The target was a ribonuclease/ribotoxin from Aspergillus. The site engaged by the binder consisted mostly of loops, where acidic residues lay around a tryptophan.

Target sequence: MRVSIKSLFVAFLALSSVACHPIAKSPMQQNAEIIDISERDLDARARIRPVNCGGQRFDGSDINGARRQAWAVHEAKARNSYGYNKYPEWYENHEKLFVSTSDLYEYPLTSGGVYSGKGDAGVGHYRVVVNEHNKYMGAMYHPTGLDNRFKLCDVE

The starting design was a 71-residue minibinder: MTMYEIYKAQFKEAKKVLDELEKAFAEFKKQNPGKDDDDPEVQAYYKQVYLQKELLRALNKAIRKYKALLQ

In silico complex, binder last:
């Protein structure tokens, strides 16, 4: 039996209404694509252990920068700002890499900088995973020669 | 049909829609290599993929809920 698209559309509209909620802590007038480095960010980076993703290393600042930018883009999309790539996007956890009762999202992880959320350049094969509460869950990547499958990065 | 079975069927259909949407987007990019993210058609594809993923997320949450109620 085929389920009607109208039924899916109704459920979808209920989810989309979350995107219309006003955000009291809107991004600053400055470019939301730029991560401001503060004393608090330096402390957070020290607490996040580096990862190795099939030979590619990412340190705590790379990871935290990606997490923060993912959340900033998420909030921009909640305000209907659509100049971005598809990220952050829901991650099904089909590979069962994480044990979580919260929904998971993936966002490009880059070394020495932060993926802005725009364009295909810099998307690469590496991802930070954050949950729906902006908590870092780990890093994963597409191994060479595998299409859409993920492996966990090794925590150093 | 139980609600669990209904939501699983909906998820399966929504996944097919996502697969077809991603195929269409890949073909569009192949036929339009000069269009960047500022192009309105490119942005329309990104929006559709994002919204379809959000639908799948909601259906997955419903599936988890009704699976737990069966146990």
């Amino acid at each position: 039996m085929r389920v009607s698209i109208k039924s899916l559309f109704v459920a979808f509209l209920a989810l989309s209404s979350v995107a219309c909620h006003p955000i009291a802590k809107s991004p600053m007038q400055q470019n939301a694509e730029i991560i401001d480095i503060s004393e608090r960010d330096l402390d957070a980076r020290a607490r996040i252990r580096p990862v190795n993703c099939g030979g590619q290393r990412f340190d705590g600042s790379d990871i935290n920068g990606a997490r923060r930018q993912a959340w900033a883009v998420h909030e921009a999309k909640a305000r209907n700002s659509y100049g971005y790539n598809k990220y952050p996007e829901w991650y099904e956890n089909h590979e069962k890499l994480f044990v979580s009762t919260s929904d998971l999202y993936e966002y490009p992880l880059t070394s020495g900088g932060v993926y802005s959320g725009k364009g295909d350049a810099g998307v690469g094969h590496y991802r930070v995973v954050v949950n729906e509460h902006n908590k870092y869950m780990g890093a994963m990547y597409h191994p060479t020669g595998l299409d859409n499958r993920f492996k966990l990065c090794d925590v150093e | 049909m139980t609600m669990y079975e209904i939501y699983k069927a909906q998820f399966k259909e929504a996944k097919k829609v996502l697969d077809e949407l991603e195929k269409a987007f890949a073909e569009f990019k192949k036929q339009n290599p000069g269009k960047d993210d500022d192009d309105p058609e490119v942005q329309a594809y990104y929006k559709q993929v994002y919204l379809q993923k959000e639908l799948l997320r909601a259906l997955n949450k419903a599936i988890r809920k009704y699976k737990a109620l069966l146990q």

Its first helix faced target E89, W90, E92 and D120, and its connecting loop reached target G119. Its second helix ran from target G83 and N85 past W90 to D103 and E132. All structures and outcomes were computed rather than measured, with a model's rating of the interface standing in for binding.

## Variant 1: R57→H and N60→H

With R57→H and N60→H in the second helix, the binder ranked far lower than the starting design. Both original residues had rested against target W90, and R57 had also formed a salt bridge with target D103. The variant could not be placed reliably, leaving the contacts of the histidines unknown.

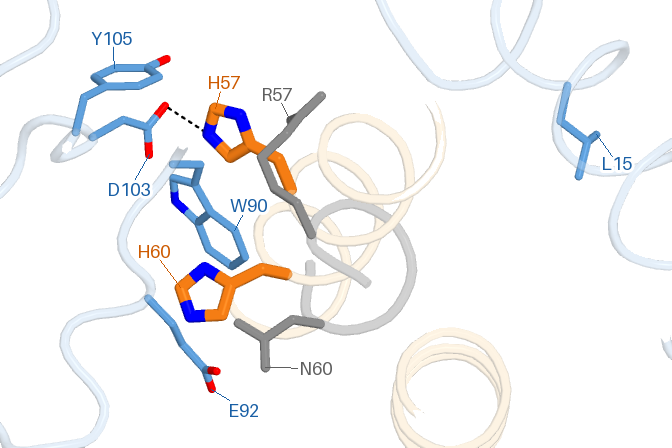
R57→H and N60→H, with old side chains in gray, new ones in orange, and target residues including W90, E92, D103 and Y105 in blue. Here and below, any dashes link polar atoms that lie close in one sampled model; the text follows the consensus of the predictions, so the two can differ.

## Variant 2: R57→H

R57→H alone was also predicted to be very harmful. The pose was again uncertain, so this mutation sufficed without N60→H. Histidine is shorter than arginine and mostly uncharged, and probably could not both lie along target W90 and pair with D103.

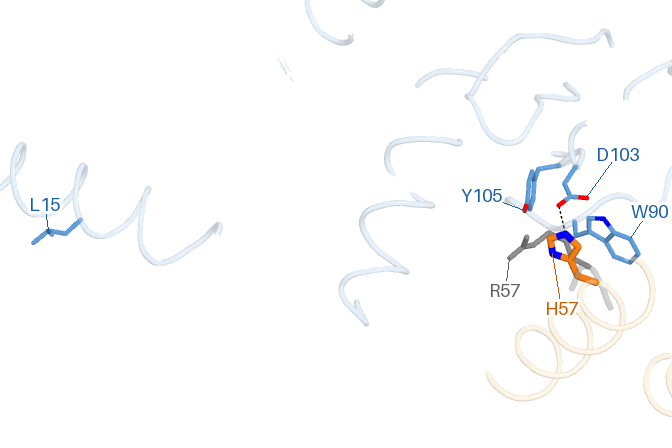
R57→H beside target W90, D103 and Y105.

## Variant 3: K61→R

K61→R, in the second helix, ranked higher and gave the new working design. Arginine kept the lysine's salt bridges to target D103 and E132 and, in a shifted pose, also packed against D103. Its broad guanidinium group may have fitted these carboxylates better than a compact amine.

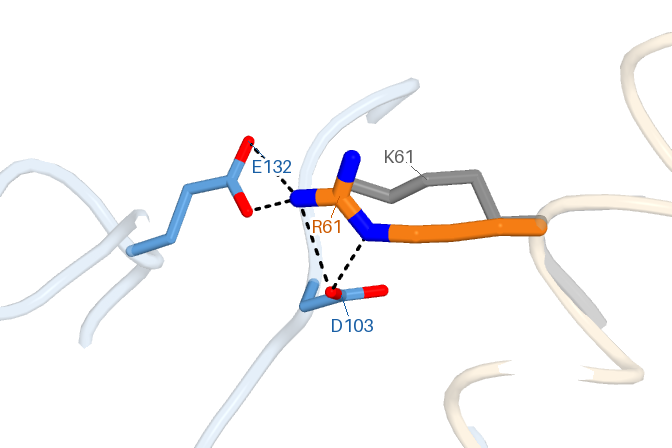
K61→R with target D103 and E132, the old binder superimposed on the new pose.

## Variant 4: R57→K and N60→H

Adding R57→K and N60→H was predicted to be helpful, and both were carried forward with R61. As the pose shifted, K57 stayed against target W90 and D103 but exchanged the salt bridge for a hydrogen bond to target Y105. H60 kept the contact with W90 and added a hydrogen bond to the backbone of target E92. Either mutation, or both, could have produced the gain.

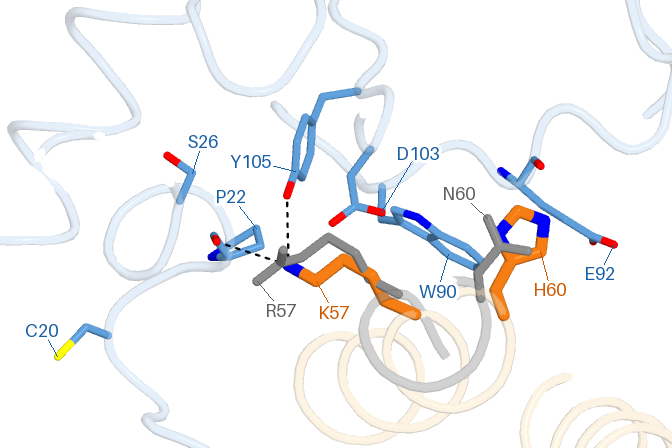
R57→K and N60→H among target residues including W90, E92, D103 and Y105.

## Variant 5: D38→I and L59→V

The combination of D38→I in the loop and L59→V in the second helix was inferior by the score. Binder residue 38 still hydrogen-bonded to target Y82 through its own backbone, and residue 59 had no consistent partner in either form. The pose moved, bringing binder D37 against target G83, but these contacts did not explain the decline.

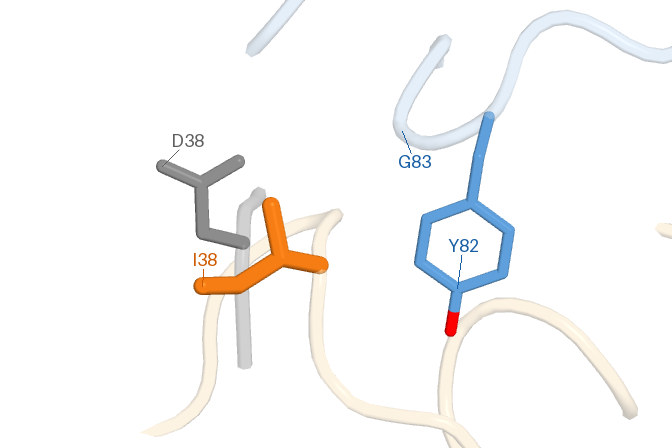
D38→I near target Y82 and G83.

## Variant 6: K29→R and K57→Q

K29→R in the first helix, made with K57→Q, ranked lower than the working design. R29 preserved the salt bridge to target D120. Q57 retained the lysine's contacts and added a hydrogen bond to target D103, while binder D37 gained one to target N85. Removing a positive charge near D103 may have outweighed these additions, although neither mutation was tested separately.

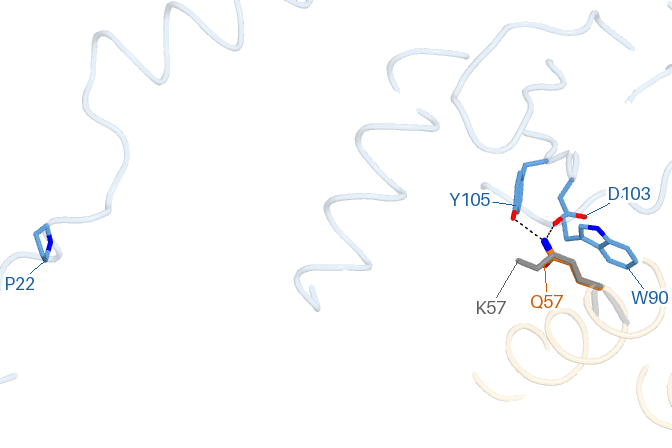
K57→Q with target W90, D103 and Y105.

## Variant 7: L51→K and R64→V

Two second-helix mutations, L51→K and R64→V, were together predicted to be harmful. Binder position 51 made no lasting contact before or after, whereas valine at 64 gave up the salt bridge to target D103. That loss was the more evident explanation, though the new lysine could have contributed.

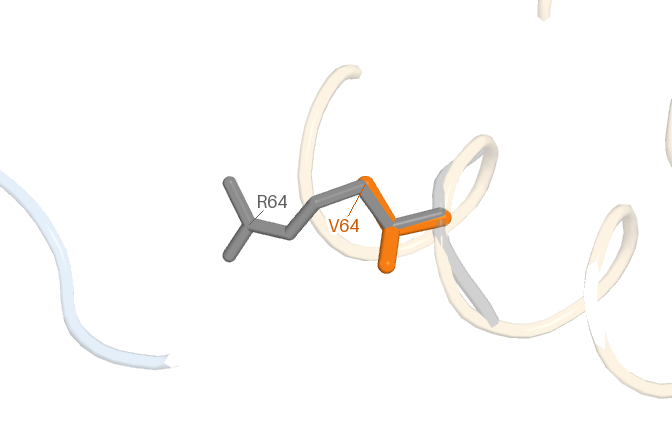
R64→V, with the old binder overlaid on the new pose and no target residue near enough to draw.

## Variant 8: D37→K and L51→M

The variant carrying D37→K and L51→M ranked far lower and yielded no dependable pose. In the loop, D37 had lain against target Y84 and N85 and hydrogen-bonded to the backbone of G119, while L51 had no regular partner. Although D37 sat near the like-charged target D120, its short side chain may have offered a fit that lysine could not reproduce.

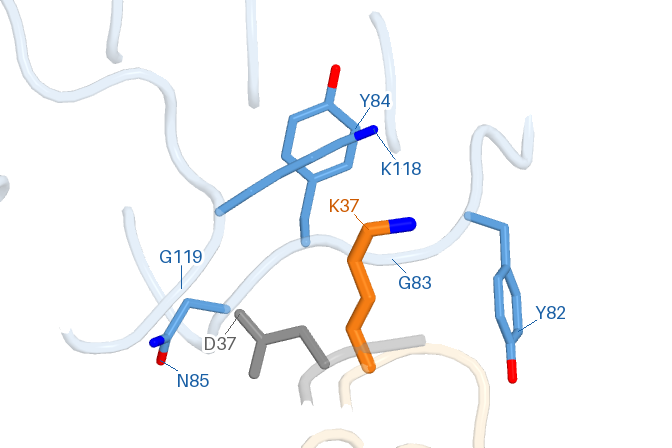
D37→K placed on the earlier pose, with target residues including Y84, N85, K118 and G119.

## Variant 9: K57→F

K57→F was far inferior by the score. The lysine had touched target W90 and D103 and hydrogen-bonded to Y105, but with phenylalanine the binder's placement became uncertain. Together with the histidine result, this suggested that position 57 suited a flexible chain with a polar tip better than a ring, despite the neighbouring tryptophan.

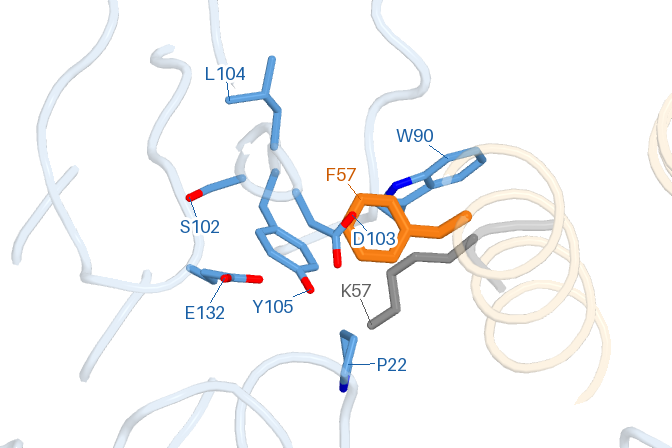
K57→F overlaid on the earlier pose, with target residues including W90, D103, Y105 and E132.

## Variant 10: D39→N

The loop mutation D39→N was predicted to be harmless, but offered no clear gain and was not kept. Both side chains only grazed target Y82, so the charge here appeared to matter little.

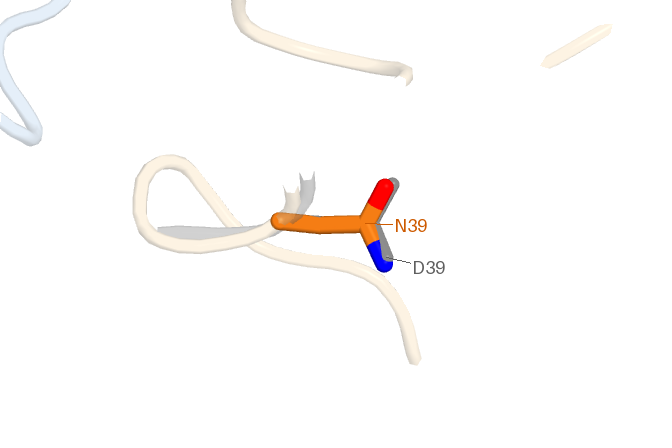
D39→N, with no target residue close enough to be shown.

## Variant 11: M1→Q and K53→M

When M1→Q at the amino terminus accompanied K53→M in the second helix, the design ranked far lower. Residue 1 never engaged the target steadily. M53 still lay against target E89 but could not form the lysine's salt bridge. Because methionine roughly preserves lysine's shape, the missing charge was the likeliest cause.

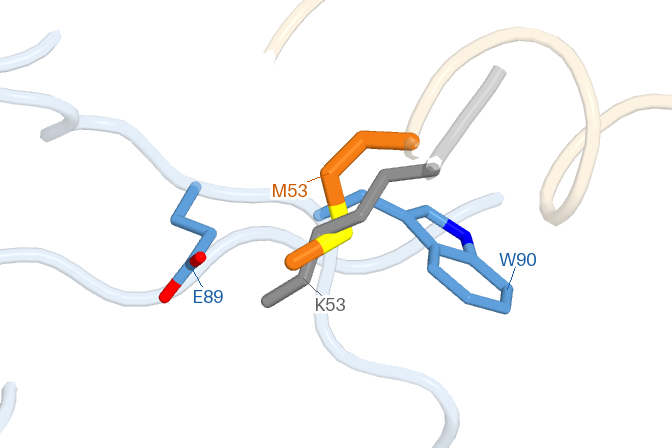
K53→M beside target E89 and W90.

## Variant 12: F11→K and D38→W

F11→K in the first helix and D38→W in the loop were jointly predicted to be very harmful. K11 formed a salt bridge with target E92 in place of the ring's packing against W90 and E92. W38 kept its backbone hydrogen bond and added contact with target Y82 and G83. The cost may have come from losing the ring at 11, adding bulk at 38, or both.

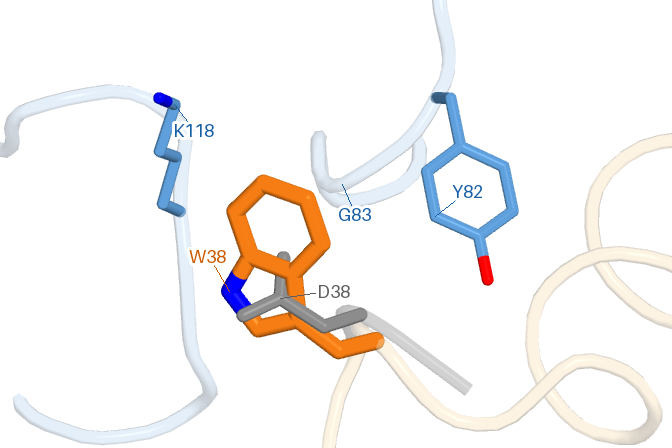
D38→W with target Y82, G83 and K118.

## Variant 13: V17→I and Y46→F

Pairing V17→I in the first helix with Y46→F in the second gave a design far inferior by the score. Residue 17 had no stable contact in either form. F46 remained against target N85 and K86 but lost the hydrogen bond to N85 and the contact with Y84. This pointed to the tyrosine hydroxyl, without excluding an effect of I17 within the binder.

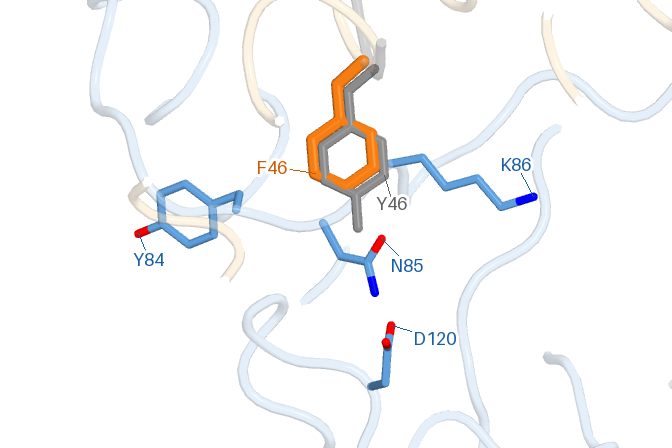
Y46→F with target Y84, N85, K86 and D120.

## Variant 14: E22→T and Q43→W

E22→T in the first helix, combined with Q43→W in the second, ranked far lower. E22 had been near the like-charged target E89, and Q43 had touched target Y82 and hydrogen-bonded to the backbone of Y84. The variant adopted a different pose, with T22 hydrogen-bonded to target H94 and W43 against target L146. Tryptophan may have been too bulky for the glutamine's place.

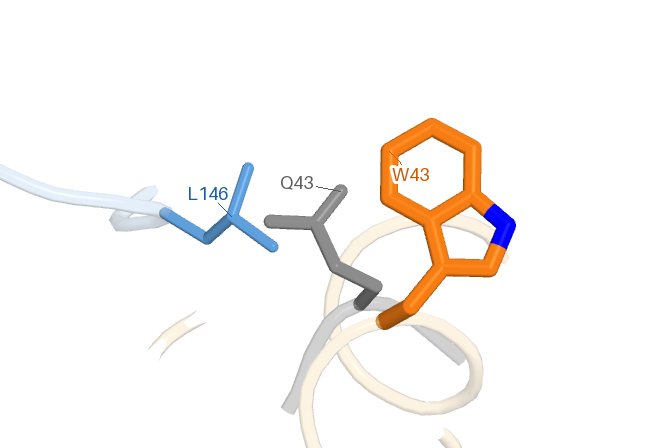
Q43→W and target L146, with the old binder superimposed on the new pose.

## Variant 15: F11→Y and V49→R

F11→Y together with V49→R was superior by the score, and both entered the working design. Y11 lost contact with target W90 but stayed against E92 and gained a hydrogen bond to it. In the second helix, V49 had scarcely reached target E89, whereas R49 formed a salt bridge with it and packed against both E89 and the like-charged K86.

In the adjusted pose, binder D37 hydrogen-bonded to target N85 and binder K53 to the backbone of target W90, while binder E22 was no longer close to target E89. Both new side chains plausibly suited the target's glutamates, but their contributions could not be separated.

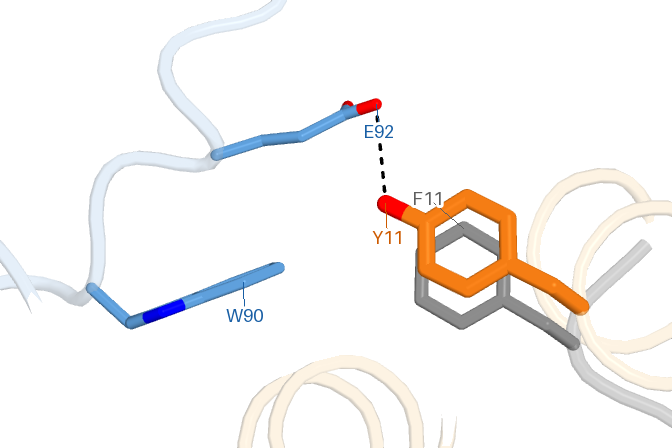
F11→Y beside target W90 and E92.

## Variant 16: Q43→E and R64→I

The pair Q43→E and R64→I ranked lower. E43 still touched target Y82 and G83 but lost the hydrogen bond to the Y84 backbone, perhaps because glutamate lacks an amide donor. I64 lost the salt bridge to target D103, as valine had. Elsewhere the binder gained packing against target Y82 and K118, but its K15 lost the salt bridge to target E92 and its D37 parted from target N85.

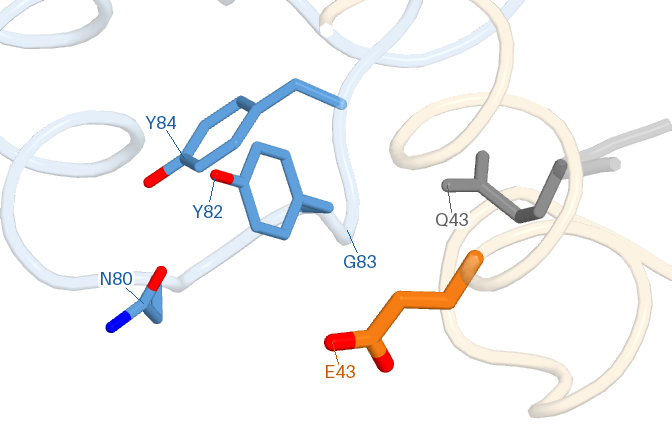
Q43→E with target N80, Y82, G83 and Y84.

## Variant 17: K47→W

K47→W, in the second helix, was predicted to be very harmful. The lysine had made no persistent contact with the target and the variant had no trustworthy pose, so the contacts left this result unexplained.

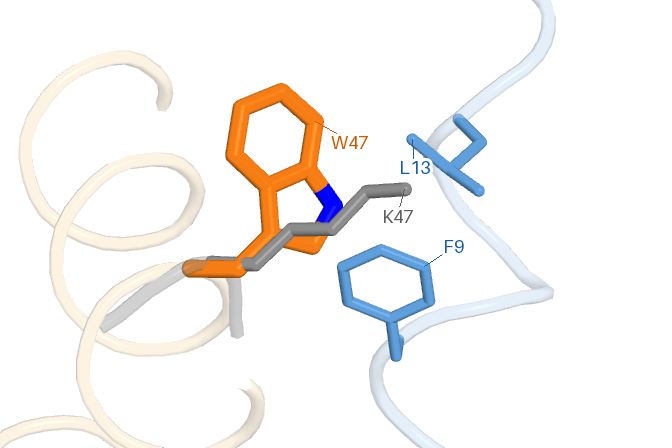
K47→W laid over the earlier pose, with target F9 and L13.

## The final design and what the target favored

The best design was variant 15, carrying F11→Y, V49→R, R57→K, N60→H and K61→R. It ranked far higher than the start, and its interface was predicted with confidence.

Final sequence: MTMYEIYKAQYKEAKKVLDELEKAFAEFKKQNPGKDDDDPEVQAYYKQRYLQKELLKALHRAIRKYKALLQ

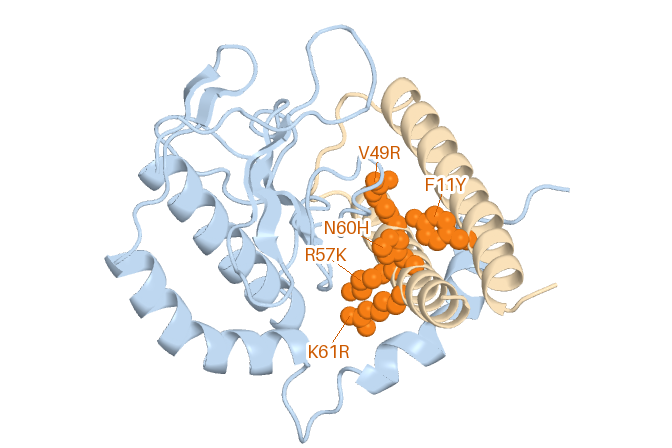
The final complex, with the target in pale blue, the binder in pale orange and side chains that differ from the start as orange spheres.

The predictions favored long, positively charged side chains along the binder's second helix. R49 and K53 paired with target E89, R61 with D103 and E132, and R64 with D103, while K57 reached target Y105 and joined L56 and H60 against target W90. On the first helix, Y11 offered a ring and a hydroxyl to target E92, and K15 and K29 supplied charge for target E92 and D120. The target loop from Y82 to K86 appeared to prefer well-fitted hydrogen-bonding groups: a short acid at binder position 37, an amide at 43 and a tyrosine at 46.

The clearest changes to avoid, each predicted to be very harmful alone, were histidine or phenylalanine at binder position 57 and tryptophan at 47. Paired mutations argued less directly against removing the positive charge at 53, 57 or 64, placing lysine at 11 or 37, putting a large hydrophobic residue at 38, or replacing Q43 or Y46. Several variants gained contacts and still ranked lower, so an added contact did not by itself signal stronger predicted binding.